# A nanobody against a Sphingobium S4 domain protein: review of the interface

The binder covers a surface of strands and loops on the RNA-binding S4 domain-containing protein from Sphingobium. The strands present mostly nonpolar side chains, bordered by a polar, arginine-bearing stretch and by the C-terminal tail.

Target sequence: MADSAPAGNHGPSLRIDKFLWFARLAKSRSMAQKMAEDGHIRLNGRRIERAHSPVRAGDLITFPHPSGVRVVRVVQLPGRRGPAPEAQTCYEELKLGN

Starting nanobody: QVQLQESGGGLVQPGGSLRLSCAASGFTIKDYWMNWVRQAPGEGREWVSSIEGGSGTTNYADSVKGRFTIARDNVKNTLYLLMDSLKSDDTAVYYCARIVADSTEYQAWLESWGQGTQVTVSS

Computed backbone of the complex, before any changes:
């Protein structure tokens, strides 16, 4: 996609509200926006408060879910809200164990 | 040294109330998702409730919604679980824990450093 490959932390990014919505980690974009704006989300350990916070492959996202707090690692940035199997390829869930 | 010290457990009758405390040291609870988990004899750990230390956002397991309230005091660096309408199924050792996410190792875990506090609900 991009012809000018970024170095380090300048690689491709996606707004966190779009990432959560496209990856089916939020049921709607407005829910993803509110979750970010209300301070429910930590990105690489830092609490974020803006729905347009950039997300990149390798980032860890910590967020609430009805089954508990979840942590996912971003594997790739989705370009659309596709079917669930496609969405699941975009992240890896980190199991919270001892 | 990170430490979490739980207290406030005891023996209560069904319908009774308890307040659990978790004193944290070695880190600031404001900076983490903090959790209560419990373990009954012969069973695995069960998530009870979580609070985001900065925003105060809370989350509850279905089994405790409406009966338990998680809270924190960022000045005292202490986590609480207010338990009302206790049932025999709530009998367990209760532990507090923080979620750690390590982006350099791509790992996340619950850190529980305390001995827990026993809650026993019996008639």
């Amino acid at each position: 996609m991009a012809d000018s490959a970024p170095a380090g932390n300048h690689g491709p990014s996606l707004r966190i509200d779009k990432f959560l919505w496209f990856a089916r980690l939020a049921k709607s974009r407005s829910m993803a926006q509110k979750m970010a704006e209300d301070g429910h989300i930590r990105l690489n350990g830092r609490r974020i408060e803006r729905a347009h916070s950039p997300v990149r492959a390798g980032d860890l996202i910590t967020f609430p879910h009805p089954s508990g707090v979840r942590v996912v690692r971003v594997v790739q940035l989705p370009g659309r809200r596709g079917p669930a199997p496609e969405a699941q390829t975009c992240y890896e869930e980190l199991k919270l164990g001892n | 040294q990170v430490q979490l010290q739980e207290s406030g457990g005891g023996l209560v009758q069904p319908g009774g109330s308890l307040r659990l405390s978790c004193a944290a040291s070695g880190f600031t609870i404001k900076d983490y998702w903090m959790n209560w988990v419990r373990q009954a004899p012969g069973e695995g750990r069960e998530w009870v409730s979580s609070i985001e230390g900065g925003s105060g956002t809370t989350n509850y397991a279905d089994s405790v919604k409406g009966r338990f309230t998680i809270a924190r005091d960022n000045v005292k660096n202490t986590l609480y679980l207010l338990m009302d309408s206790l049932k025999s199924d709530d009998t367990a050792v209760y532990y507090c824990a923080r979620i750690v996410a390590d982006s350099t190792e791509y790992q996340a875990w619950l850190e529980s450093w305390g001995q827990g506090t026993q809650v026993t609900v019996s008639s």

All structures and binding outcomes here are computer predictions, not measurements. Residues are numbered sequentially along each chain, without an antibody scheme. Each variant is made from and compared with the reference, the best design up to that point.

In the starting model, binder CDR1 and CDR2 meet the polar stretch at target G39, H40, R42 and R47. Binder W33 lies on the strands, and CDR3 extends across them to target L94 and L96 in the tail.

## CDR1 and CDR3 around the strand surface

Y32T, in CDR1, is predicted to impair binding severely. Binder Y32 only grazes target R42, yet with threonine the nanobody has no reliable placement on the target. So little contact cannot account for the loss; the aromatic ring may instead support the loop, whose neighbouring backbone hydrogen-bonds to R42.

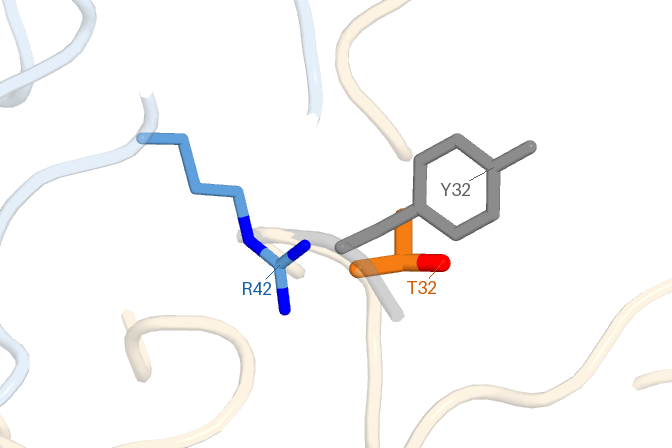
Y32T laid onto the reference pose beside target R42, with the old side chain gray, the new one orange and the target blue. The close-ups each come from a single predicted structure, whose polar contacts are dashed; the text follows the consensus of the predictions, so the two can differ.

With A108W in CDR3, predicted binding is much weaker. The binder's alanine fits its methyl group against target V71 and L94, whereas the tryptophan variant yields no dependable complex. The loop probably lies too close to the target here to admit an indole ring.

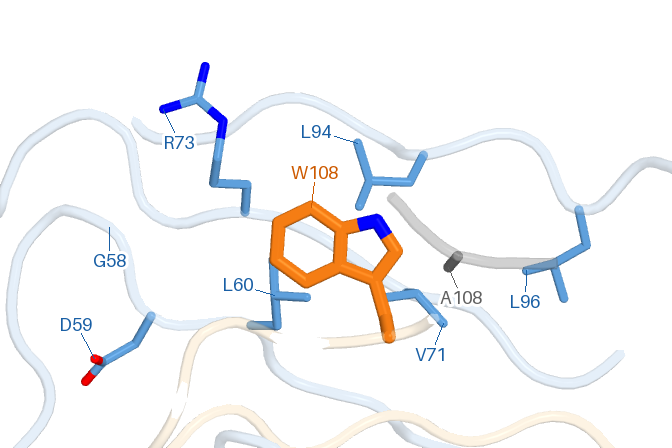
A108W overlaid on the reference pose, among target residues including L60, V71, R73 and L94.

A101I, also in CDR3, is predicted to improve binding greatly. Alanine scarcely reaches target L60, T62 and V71, while isoleucine rests against L60 and V71 and extends to the loop at N44 and G45. The larger aliphatic side chain appears to fill a gap and bury nonpolar surface. This variant becomes the reference.

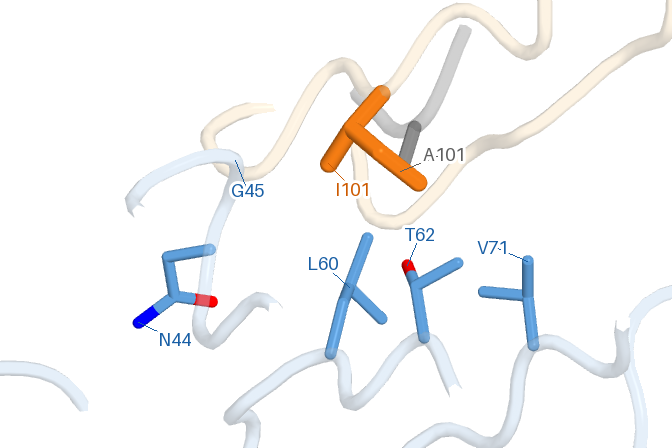
A101I with target N44, G45, L60, T62 and V71.

Combining A108V and W109L makes predicted binding far weaker. In the reference, binder A108 sits on target V71 and L94, and W109 brushes target L96 and G97; the variant cannot be placed with confidence. Crowding at position 108 would agree with the A108W result, but the effects of the two mutations cannot be separated.

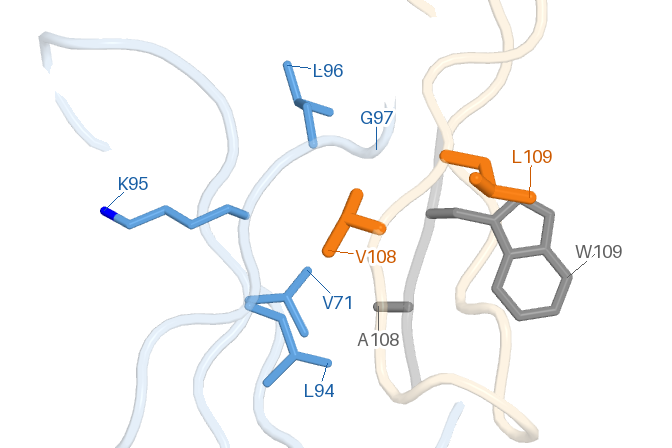
A108V and W109L with target V71 and tail residues L94 to G97.

## The target's arginines and the adjoining strands

Y32W together with E52W is predicted to impair binding heavily. Binder E52, in CDR2, forms salt bridges with target R42 and R47, while Y32 lies at the fringe of R42. With both tryptophans, no convincing binding mode emerges. Lost charge pairing is a plausible cause, although added bulk at either site could contribute.

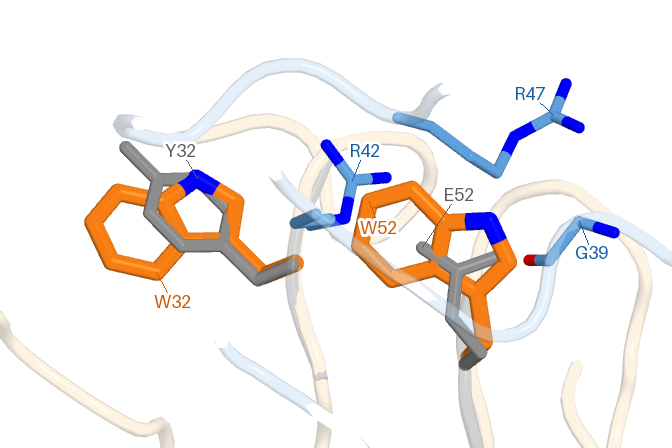
Y32W and E52W laid onto the reference pose near target G39, R42 and R47.

Predicted binding is also much weaker with W33K in CDR1. The binder's tryptophan spreads over target T62, P64 and V69, and the lysine variant has no trustworthy pose. A flexible chain ending in a charge is presumably a poor substitute for a flat ring on this largely nonpolar patch, especially near target R42.

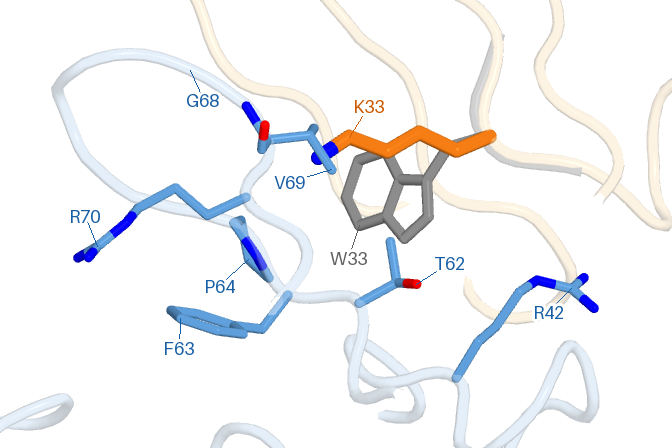
W33K on the reference pose, with target residues including R42, T62, P64 and V69.

## CDR3 and CDR2 along the target's loops

D102G, in CDR3, is predicted to impair binding sharply. Binder D102 has only marginal contact with target L60, so the contacts do not explain why the glycine variant lacks a reliable pose. One possibility is that glycine loosens the backbone that positions binder I101.

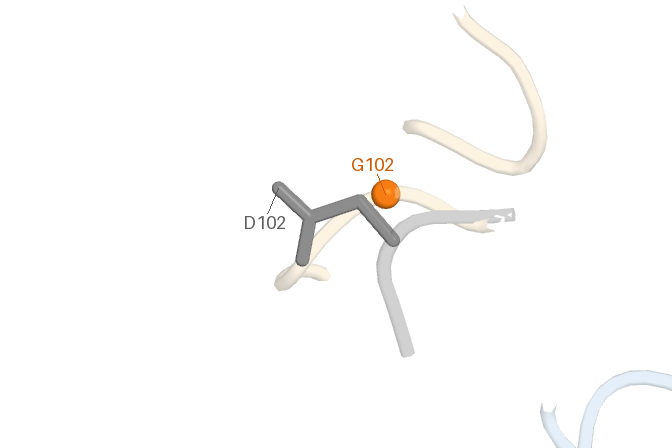
D102G laid onto the reference pose, with no target residue near enough to be drawn.

The CDR2 mutation T57K leaves predicted binding far weaker. Binder T57 lies against target H40 and hydrogen-bonds to it, while the complex with lysine is uncertain. Beyond removing that contact, the mutation brings a long, positive side chain to an already basic region, which may be the greater difficulty.

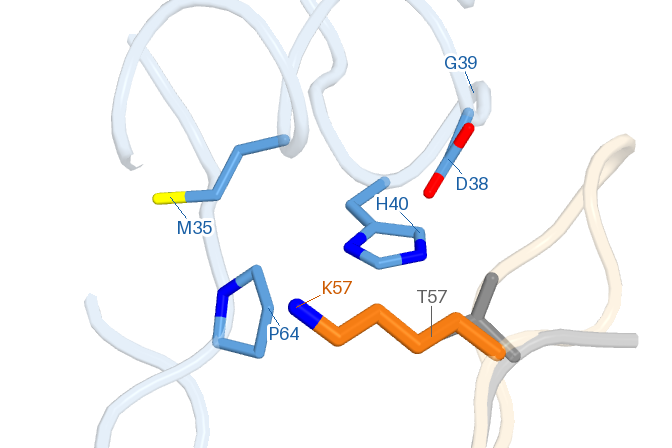
T57K overlaid on the reference pose, with target M35, D38, G39, H40 and P64.

Back in CDR3, I101L is predicted to impair binding by a wide margin. Isoleucine contacts target N44, G45, L60 and V71, but its isomer gives no well-defined complex. Since the two are similarly hydrophobic, shape seems to matter: branching next to the backbone may suit the gap or steady the loop.

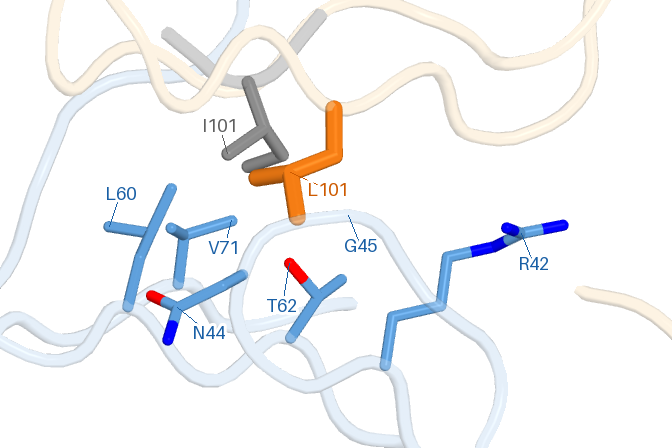
I101L surrounded by target R42, N44, G45, L60, T62 and V71.

With S103V, predicted binding is stronger. In the current reference, binder S103 leans on target N44; valine keeps that contact and adds L60. Exchanging a small polar side chain for a branched nonpolar one probably extends the hydrophobic patch beside binder I101. The new reference carries A101I and S103V.

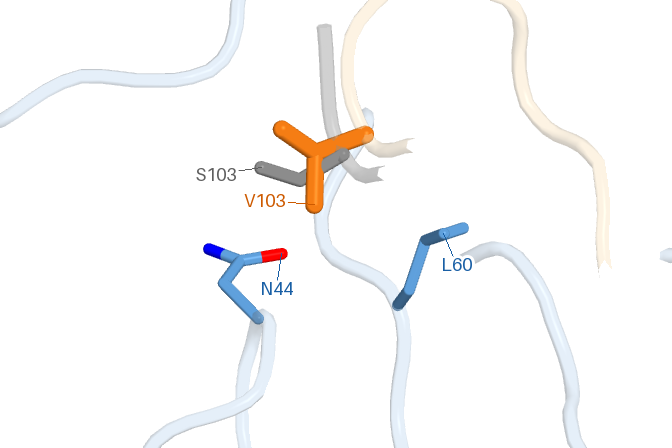
S103V next to target N44 and L60.

## The basic patch and its nonpolar neighbour

The paired CDR2 mutations G54D and S55R are predicted to impair binding greatly. Binder G54 sits just within reach of target R42 and R47, and S55 rests on target G39, hydrogen-bonding to its backbone. The variant finds no secure placement, despite offering an acid near the arginines. The turn may need glycine, or R55 may be too large and positive; the pair leaves this unresolved.

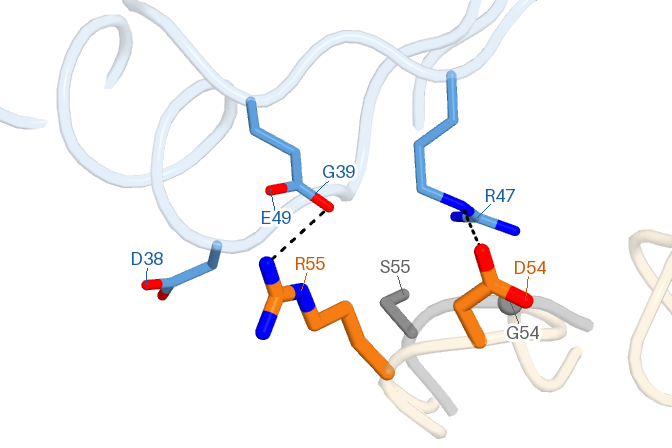
G54D and S55R with target D38, G39, R47 and E49.

Reversing a charge with E52K makes predicted binding much weaker. The binder's glutamate pairs with target R42 and R47 and also lies along R47, whereas the lysine variant has no credible pose. Repulsion from those arginines is the likely reason.

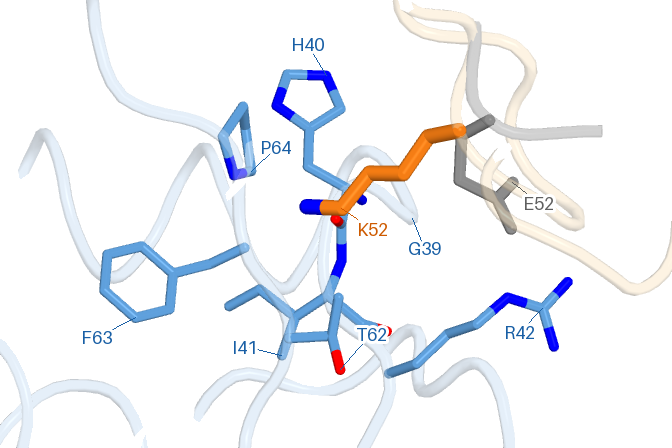
E52K laid onto the reference pose, with target residues including H40, R42 and T62.

The neutral replacement E52N is likewise predicted to impair binding severely. The salt bridges to target R42 and R47 disappear, asparagine makes no consistent target contact, and the nanobody adopts a different pose. Together with E52K, this suggests that the position needs a negative charge and that polarity alone is insufficient.

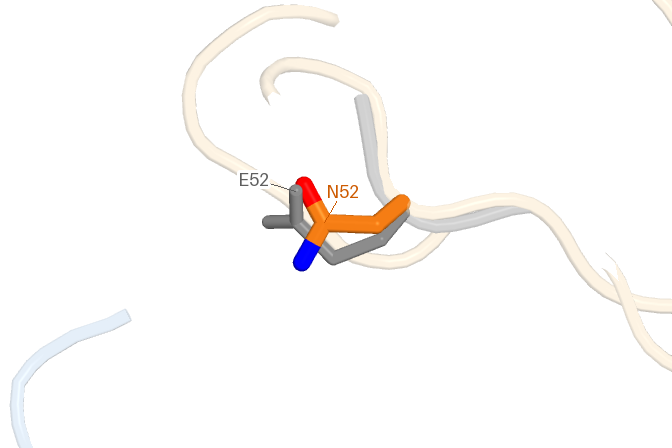
E52N with the reference binder laid onto the new pose, and no target residue close enough to be drawn.

For W33L, predicted binding is far weaker. The tryptophan's coverage of target T62, P64 and V69 gives way to a complex that cannot be modelled confidently. Leucine is uncharged and nonpolar, so this result and W33K together point to a need for the ring's breadth and flatness.

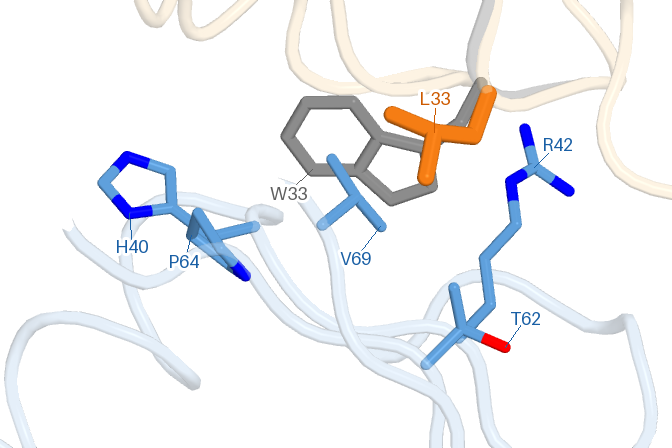
W33L on the reference pose, with target H40, R42, T62, P64 and V69.

## Around the rim, from the polar loops to the tail

V103Y, in CDR3, is predicted to impair binding substantially. Like valine, tyrosine contacts target N44 and L60, and it adds a hydrogen bond to the backbone of G45. However, binder I101 loses its contacts with N44 and L60, and binder Y106 shifts from target G58 to L60. The large ring seems to disturb its neighbours at a cost that the new hydrogen bond does not repay.

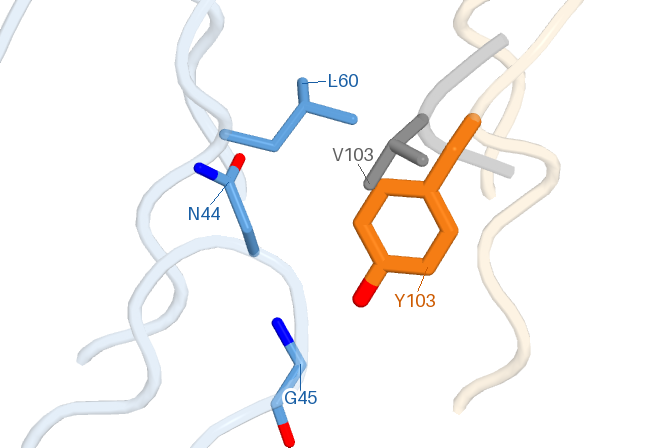
V103Y with target N44, G45 and L60.

K30Q, in CDR1, leaves predicted binding essentially unchanged. Both lysine and glutamine hydrogen-bond to target R42 through the binder's backbone, which probably explains why the side chain matters little. The reference keeps K30.

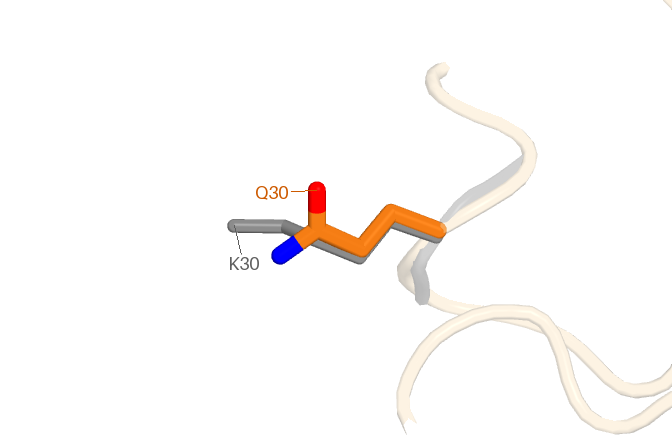
K30Q, with no target residue within drawing distance.

E52D combined with T57G is predicted to improve binding. The shorter aspartate keeps the salt bridge to target R42 but gives up R47, and glycine only skims target H40, where threonine makes a hydrogen bond. Other binder residues take up H40: W33 now lies against it and hydrogen-bonds to its backbone, and S55 also hydrogen-bonds to it. The smaller residues may let the loops settle closer to the target, though neither mutation can be credited alone. Both pass into the reference.

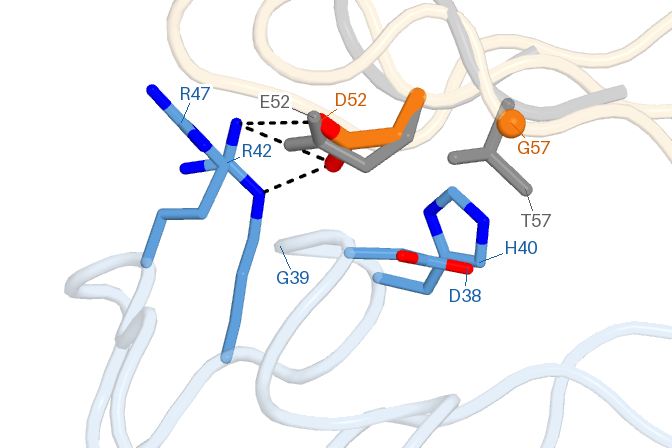
E52D and T57G with target D38, G39, H40, R42 and R47.

With W109Q in CDR3, predicted binding stays about the same. Tryptophan and glutamine each make only glancing contact with target L96, so this ring appears to contribute little. That also makes A108V the likelier cause of the loss seen alongside W109L, without proving it. The reference retains W109.

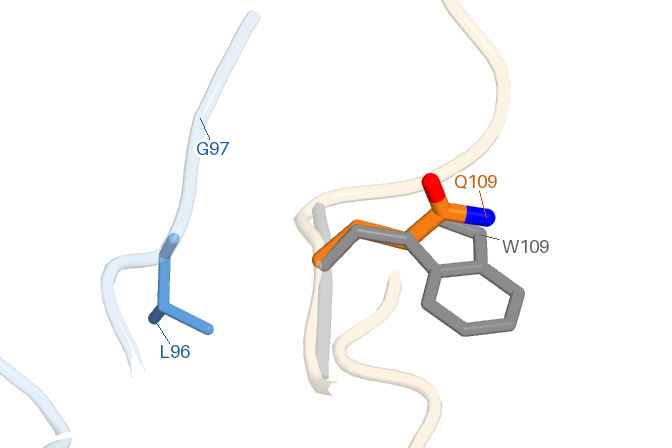
W109Q beside target L96 and G97.

## The interface as a whole

The best design of the series carries E52D, T57G, A101I and S103V. Its predicted binding is much stronger than that of the starting nanobody, and its interface is modelled with confidence.

Final sequence: QVQLQESGGGLVQPGGSLRLSCAASGFTIKDYWMNWVRQAPGEGREWVSSIDGGSGGTNYADSVKGRFTIARDNVKNTLYLLMDSLKSDDTAVYYCARIVIDVTEYQAWLESWGQGTQVTVSS

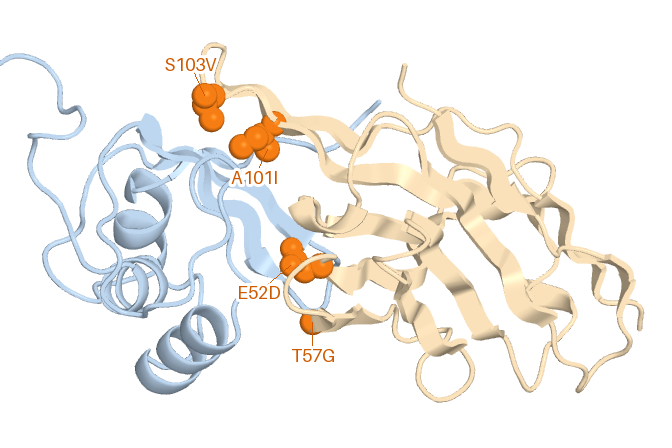
The whole final complex, with the target pale blue, the binder pale orange and side chains that differ from the start as orange spheres.

On the target's strands, the predictions favor closely fitted nonpolar side chains. Binder W33 supplies a broad ring over target H40, T62, P64 and V69. Binder I101 and V103, both branched next to the backbone, cover target N44 and L60, with I101 also reaching V71, and a small A108 suits target V71 and L94. Binder W47, N59, I99, Y106 and L110 also make contacts, but their preferences are untested.

At the polar edge, the predictions favor an acid at binder position 52 facing target R42, best as D52 paired with G57, while S55 hydrogen-bonds to target G39 and H40. They also favor keeping binder Y32 and D102 despite their sparse contacts, whereas positions 30 and 109 each tolerate glutamine.

The binder changes they argue against are a neutral or positive residue at 52, lysine at 57, the G54D and S55R pair, loss of the ring at 33, leucine at 101, and large aromatic side chains at 103 or 108.